Side chains at the interface of a minibinder and a DUF1636 protein

The starting design was a 68-residue minibinder that laid two helices against a DUF1636 domain-containing protein from Acidisoma. All structures were computer models, and every binding outcome was a prediction drawn from them rather than a measurement.

Target sequence: MANDVTPQTNLHICITCGHPDEPRPGLTLHDLVASLMTEDEPFTLRAVKCLARCGEGCSLAVTAPGKWGYLLSRLTPDLAADILTYARAYAAHETGALLPSRRPESLRHNVVVGRIPAMETAP

Starting binder sequence: PLSEEERLRLIVRMAELGSELRGLDPEEQELVDEKLARFVRAAAADDSEEAYERAYEEMRRFVARLRQ

Modelled complex:
Amino acid sequence: MANDVTPQTNLHICITCGHPDEPRPGLTLHDLVASLMTEDEPFTLRAVKCLARCGEGCSLAVTAPGKWGYLLSRLTPDLAADILTYARAYAAHETGALLPSRRPESLRHNVVVGRIPAMETAP
Amino acid sequence: PLSEEERLRLIVRMAELGSELRGLDPEEQELVDEKLARFVRAAAADDSEEAYERAYEEMRRFVARLRQ
């Protein structure tokens, strides 16, 4: 039960969406989440390139061994605190399938754009 | 061998095929989830870019049949 010493949950935030000569909202979101994290978070934050749905707003994915993963999009950098809350809840959830009422209000509707099958070794 | 980021990208690419479907009833959604899981797990057993490309094509054909 107390196996949080090496977190198995990953929060992947896409940092490359947008035009080369404009601000990168995904990178901004990633850095804001990193600035809000404490030392003992139950997940690892990862920067990724070319995650799906780049044209619809910031994108992220949550994954963990044995749990379904979720691809979220249509996000903005001002959601960083809510995303941190969501990642913690996902890490604590048995299956990863958080009901909308268990998510921050900003993440309840129209942000889940894909599901990633449960696997013993998660990406 | 694939990096974790490359693996994630290949899996997400397959998952997007199923997420573009509209109007699925619960039984159809369950079937899509089951097929995606089967194809991803088969690709992961080989863990090569080629295996994921084969799984992508299997998923693409399945989605095309479901759309009619």

Along binder helix 1, E5 lay against target V48 and hydrogen-bonded to the backbone of target K49. Binder L8, I11 and V12 covered a largely nonpolar patch including target L51 and I116, while binder E16 and S19 reached target R53. On helix 2, D33 formed a salt bridge with target R115, and binder L36, A37 and V40 gathered around target P117. All mutations were made in the binder, each time in the best design so far.

The E5F and L36R variant was predicted to bind worse than the start. Phenylalanine removed the carboxylate near target K49, and arginine brought a charge to the nonpolar contact with target P117. Either could have hurt, but the model found no reliable pose to distinguish them.

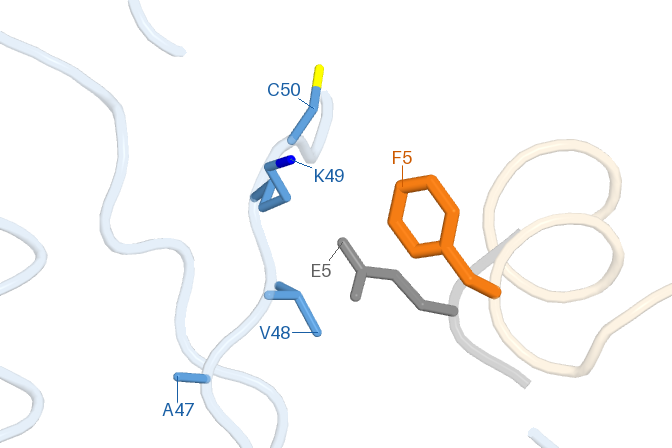
E5F near target V48 and K49, with the old side chain gray, the new one orange and target residues blue. Throughout, dashed lines are the polar contacts of just the one model drawn; only those that persist from model to model count as bonds in the text.

I11V with V40T left predicted binding about level. The shorter V11 traded target I116 for P117 and kept M119, while the more polar T40 kept only target P117. Binder V12 picked up target I116, which may have helped compensate. The start remained the reference.

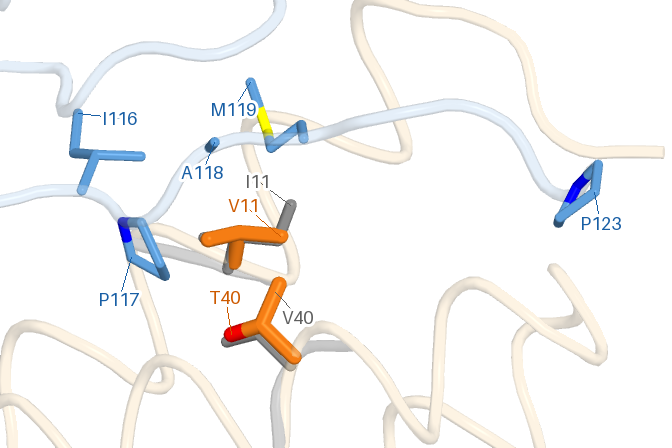
I11V and V40T beside target I116, P117 and M119.

With L8V and L36F, modelled binding weakened, and the pose became uncertain. Binder L8 had reached target H12, L51 and P123, a span valine may be too short for, while phenylalanine put a bulkier group beside target P117.

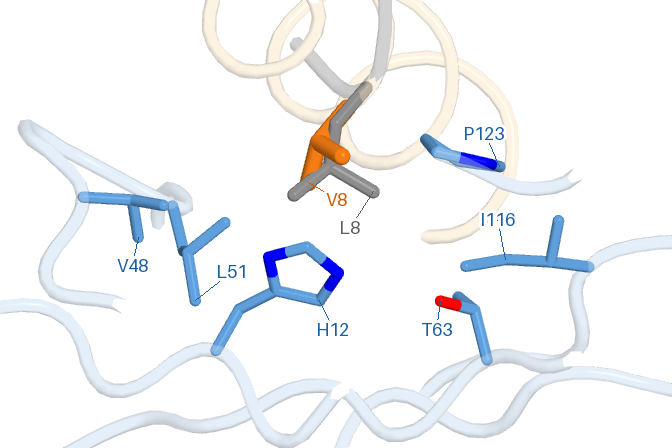
L8V among target H12, L51, I116 and P123.

The pair E5D and E20M matched the starting design in the prediction and was not kept. Aspartate preserved the charge, but lost the hydrogen bond to target K49 and only grazed target V48. Position 20 went from brushing target R53 to having no lasting contact. That hydrogen bond was apparently dispensable here.

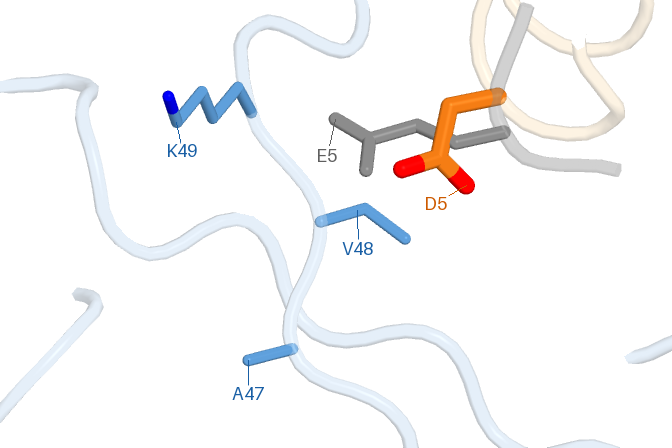
E5D next to target A47, V48 and K49.

The E5L and L36V variant probably bound worse, according to the model, which could not place it reliably. Leucine removed the acid near target K49, and valine shortened the side chain that had rested on target P117.

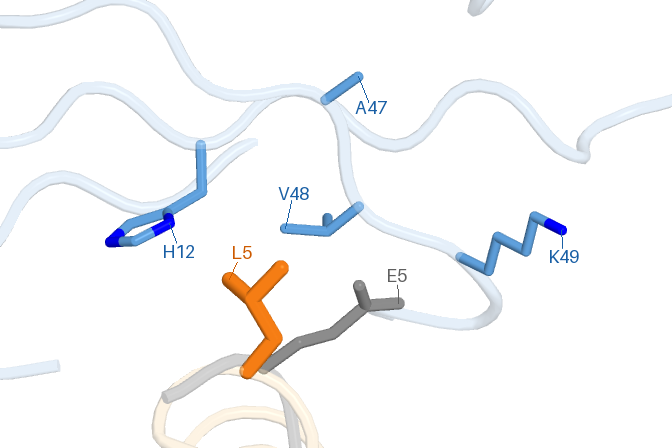
E5L near target H12, V48 and K49.

S19A with L36I sent predicted binding down. Alanine lacked the hydroxyl that had bonded to target R53 and the V113 backbone, and isoleucine changed the branching beside target P117. No dependable pose emerged. Every design that replaced L36 had now lost ground, though always with a second mutation.

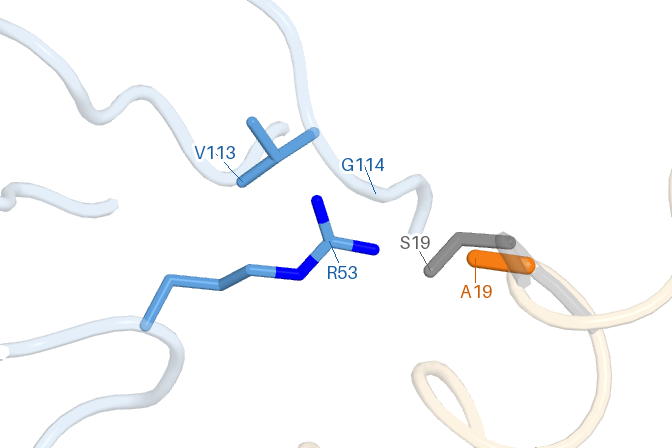
S19A beside target R53, V113 and G114.

With E5L and L8F, computed binding weakened and the placement was unclear. The acid near target K49 was again missing, and a rigid ring may have fitted poorly where leucine had nestled against target H12 and L51.

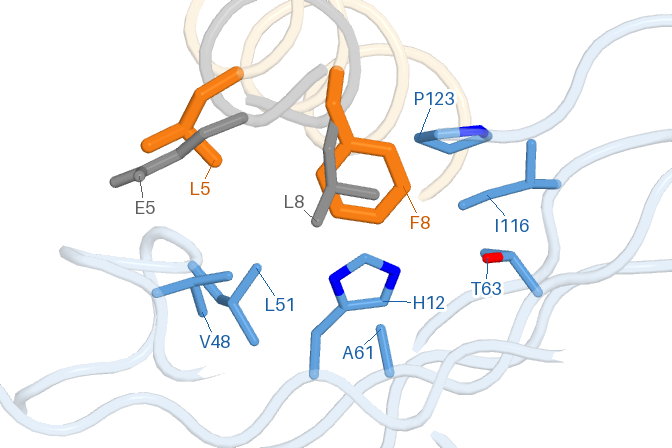
L8F and E5L facing target H12, V48, L51 and I116.

The combination of I11M and S19L was predicted to underperform the start. Methionine put a longer, flexible chain by target I116 and M119, and leucine replaced a small hydroxyl near target V113. Crowding was plausible, but there was no trustworthy pose to confirm it.

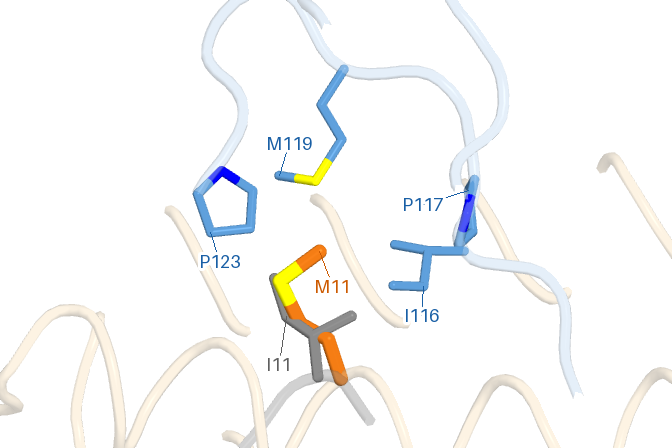
I11M by target I116, P117 and M119.

The E20K and D33Q variant was expected to bind worse, and its pose was unresolved. Glutamine gave up the charge that had paired with target R115, while lysine placed a positive charge near target R53. Both changes plausibly suited these arginines less well.

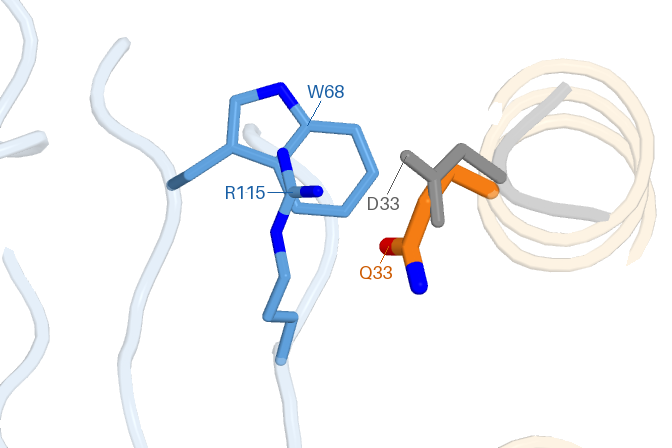
D33Q, laid onto the earlier design's pose, with target W68 and R115.

E4L with D47N sent predicted binding up. Binder E4 had only brushed target P123, whereas leucine settled against target H12, R46 and M119, and binder R9 gained a hydrogen bond to the target K49 backbone. Loop residue 47 made no persistent contact in either form, so the new packing was the likelier cause, although it was not isolated. Both mutations were carried forward.

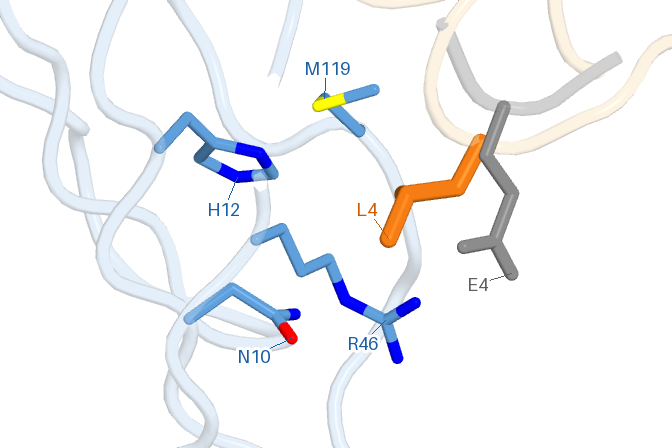
E4L among target N10, H12, R46 and M119.

With S19D and A44M, modelled binding weakened sharply against this new best design. Binder S19 had by now only skimmed target R53, as A44 had target M119. An acid near arginine might seem attractive, but both replacements added bulk, and no reliable pose remained.

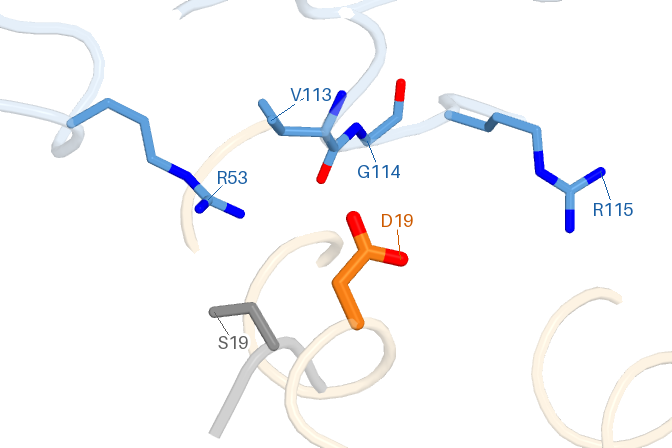
S19D near target R53, V113 and R115.

The pair A37Y and A44L fell far below the best design so far in the prediction. Tyrosine kept target P117 and exchanged W68 for M119, while L44 only grazed target M119 and T121. Binder I11 lost target M119 and binder V40 lost target P117, suggesting that the larger side chains displaced existing packing.

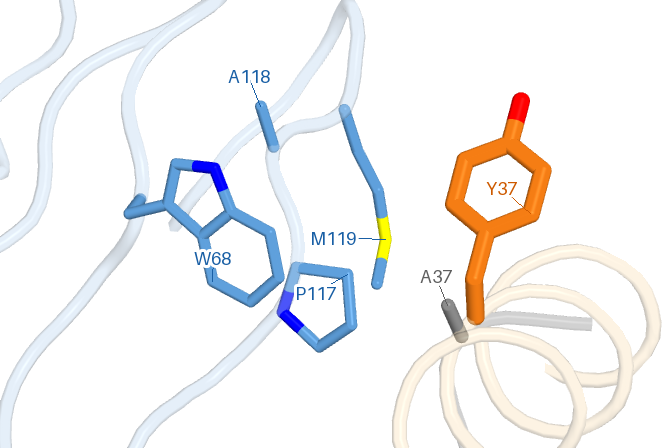
A37Y with target W68, P117 and M119.

The E5L and S19A variant was predicted to bind far worse, with no settled pose. It removed the acid near target K49 and the hydroxyl near target R53. Each mutation had appeared in a weaker design before, but neither was tested alone.

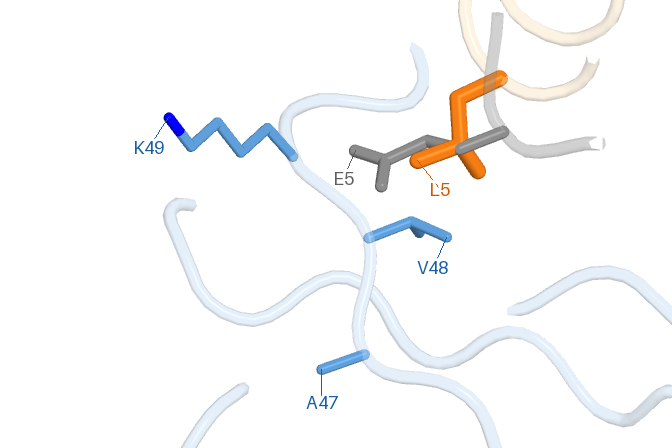
E5L alongside target A47, V48 and K49.

R9Q with E16K left computed binding about flat, and neither was kept. Glutamine moved the backbone hydrogen bond from target K49 to C50. Lysine loosened the packing on target A52 and lay near target R53. That this charge reversal was tolerated suggested that position 16 did not need an acid.

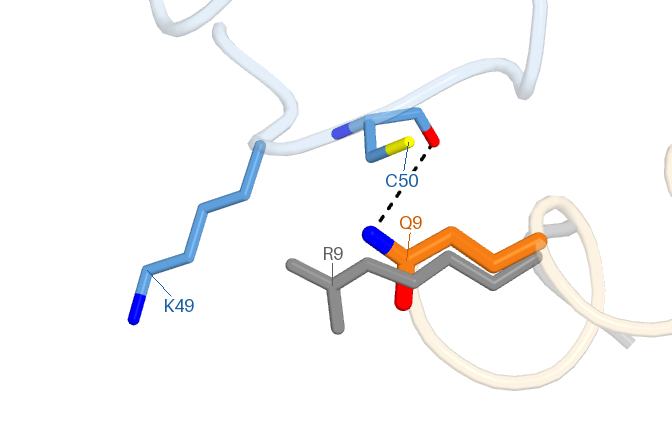
R9Q next to target K49 and C50.

With L8M and D33E, predicted binding dropped steeply and the pose was lost. Both changes looked conservative. Methionine, however, lacks the branched shape that had fitted target H12, L51 and M119, and glutamate lengthened the partner of target R115. Geometry may have mattered as much as chemical class.

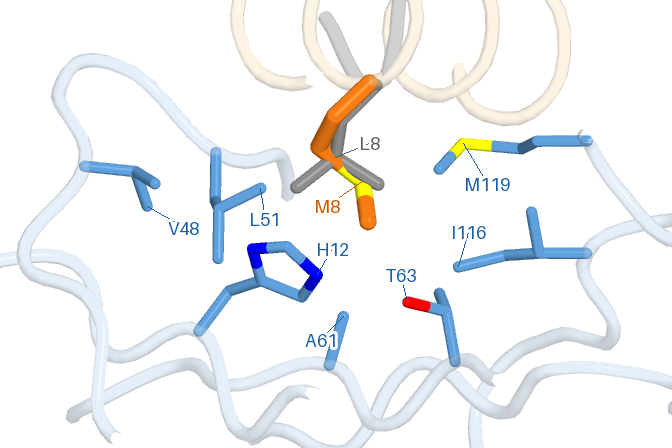
L8M among target H12, L51, A61 and M119.

The combination of E16I and A37E outperformed the best design so far in the model. Isoleucine kept target A52 and also reached L71, a nonpolar surface suited to a hydrocarbon side chain. Glutamate retained alanine's contacts with target W68 and P117, while binder I11 lost target I116. The added packing at position 16 was a plausible explanation, and both mutations were kept.

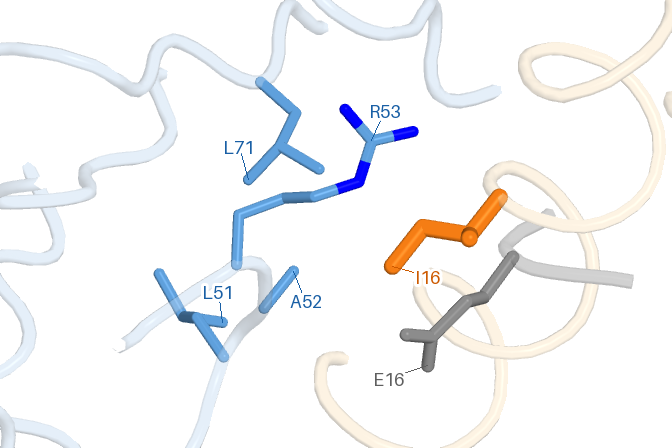
E16I beside target A52, R53 and L71.

The V12A and S19G variant probably bound better, by the model's estimate. Alanine gave up firm packing on target L51 and I116, and glycine lost the hydrogen bond serine had been making to the target V113 backbone. However, binder L4 gained target T121 and binder L8 gained target A61. Smaller residues may have let helix 1 seat more favorably, and both were carried forward.

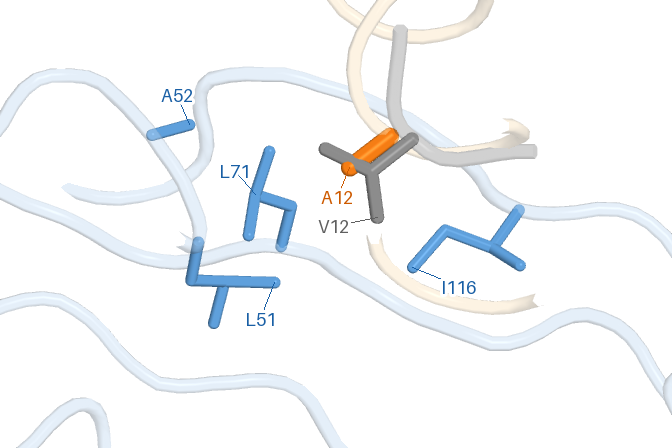
V12A facing target L51, A52, L71 and I116.

L8E with G19R sent predicted binding far down, leaving no credible pose. Glutamate introduced a charge where leucine had met target H12, L51, A61 and M119. Arginine put a long, positive side chain where glycine had just skimmed target V113. Either could have disrupted the fit.

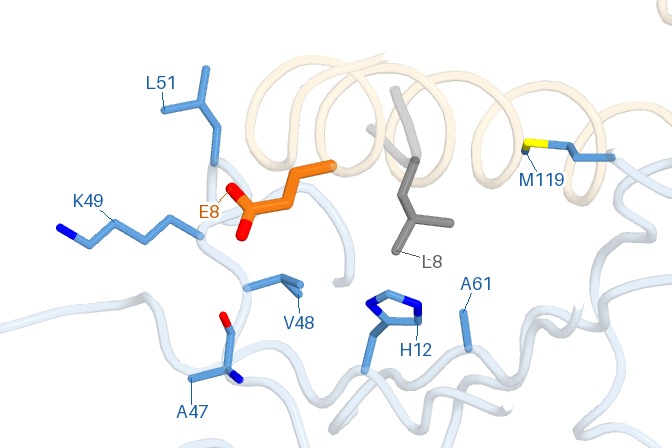
L8E among target H12, L51, A61 and M119.

With P1G and E30R, modelled binding held steady. Glycine lost proline's faint touch on target P123, and position 30 had no lasting target contact with either charge. Both sites seemed peripheral, and neither mutation was kept.

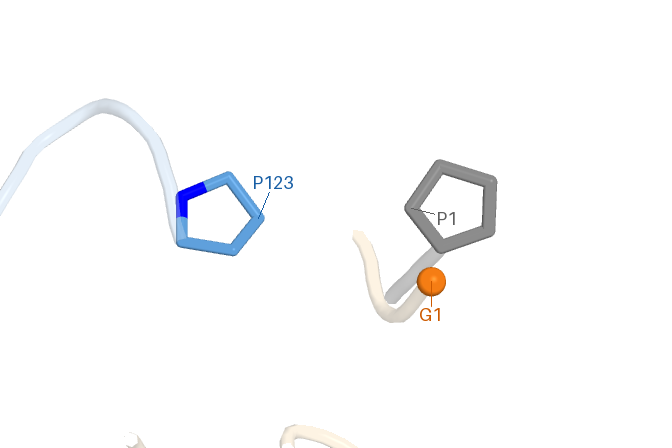
P1G with target P123.

The best design overall carried E4L, V12A, E16I, S19G, A37E and D47N. It was predicted to bind far better than the start, and its interface was modelled with confidence.

Final binder sequence: PLSLEERLRLIARMAILGGELRGLDPEEQELVDEKLERFVRAAAADNSEEAYERAYEEMRRFVARLRQ

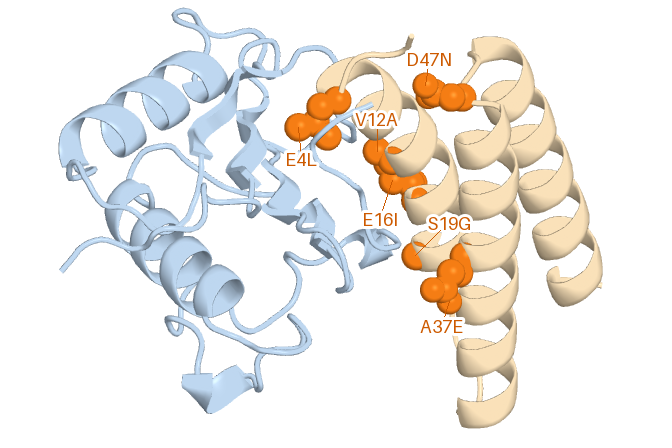
The final complex, with the target pale blue, the binder pale orange and side chains that differ from the start as orange spheres.

For this target, the predictions favored well-fitted nonpolar side chains along binder helix 1: L4 against target H12, R46 and T121, L8 against target H12, L51, A61 and M119, and I16 against target A52, R53 and L71. They favored small residues at binder positions 12 and 19, and an acid at position 5, near target K49. Binder R7 and R9 added hydrogen bonds to the target backbone, and binder E20 paired with target R53.

On helix 2, the predictions favored D33 opposite target R115, L36 and V40 on target P117, and E37 against target W68. They argued against replacing binder L8, D33 or L36, even conservatively, and against nonpolar residues at 5, anything larger than serine at 19, or bulky nonpolar residues at 37 and 44. Because mutations always came in pairs, each of these preferences remained an inference.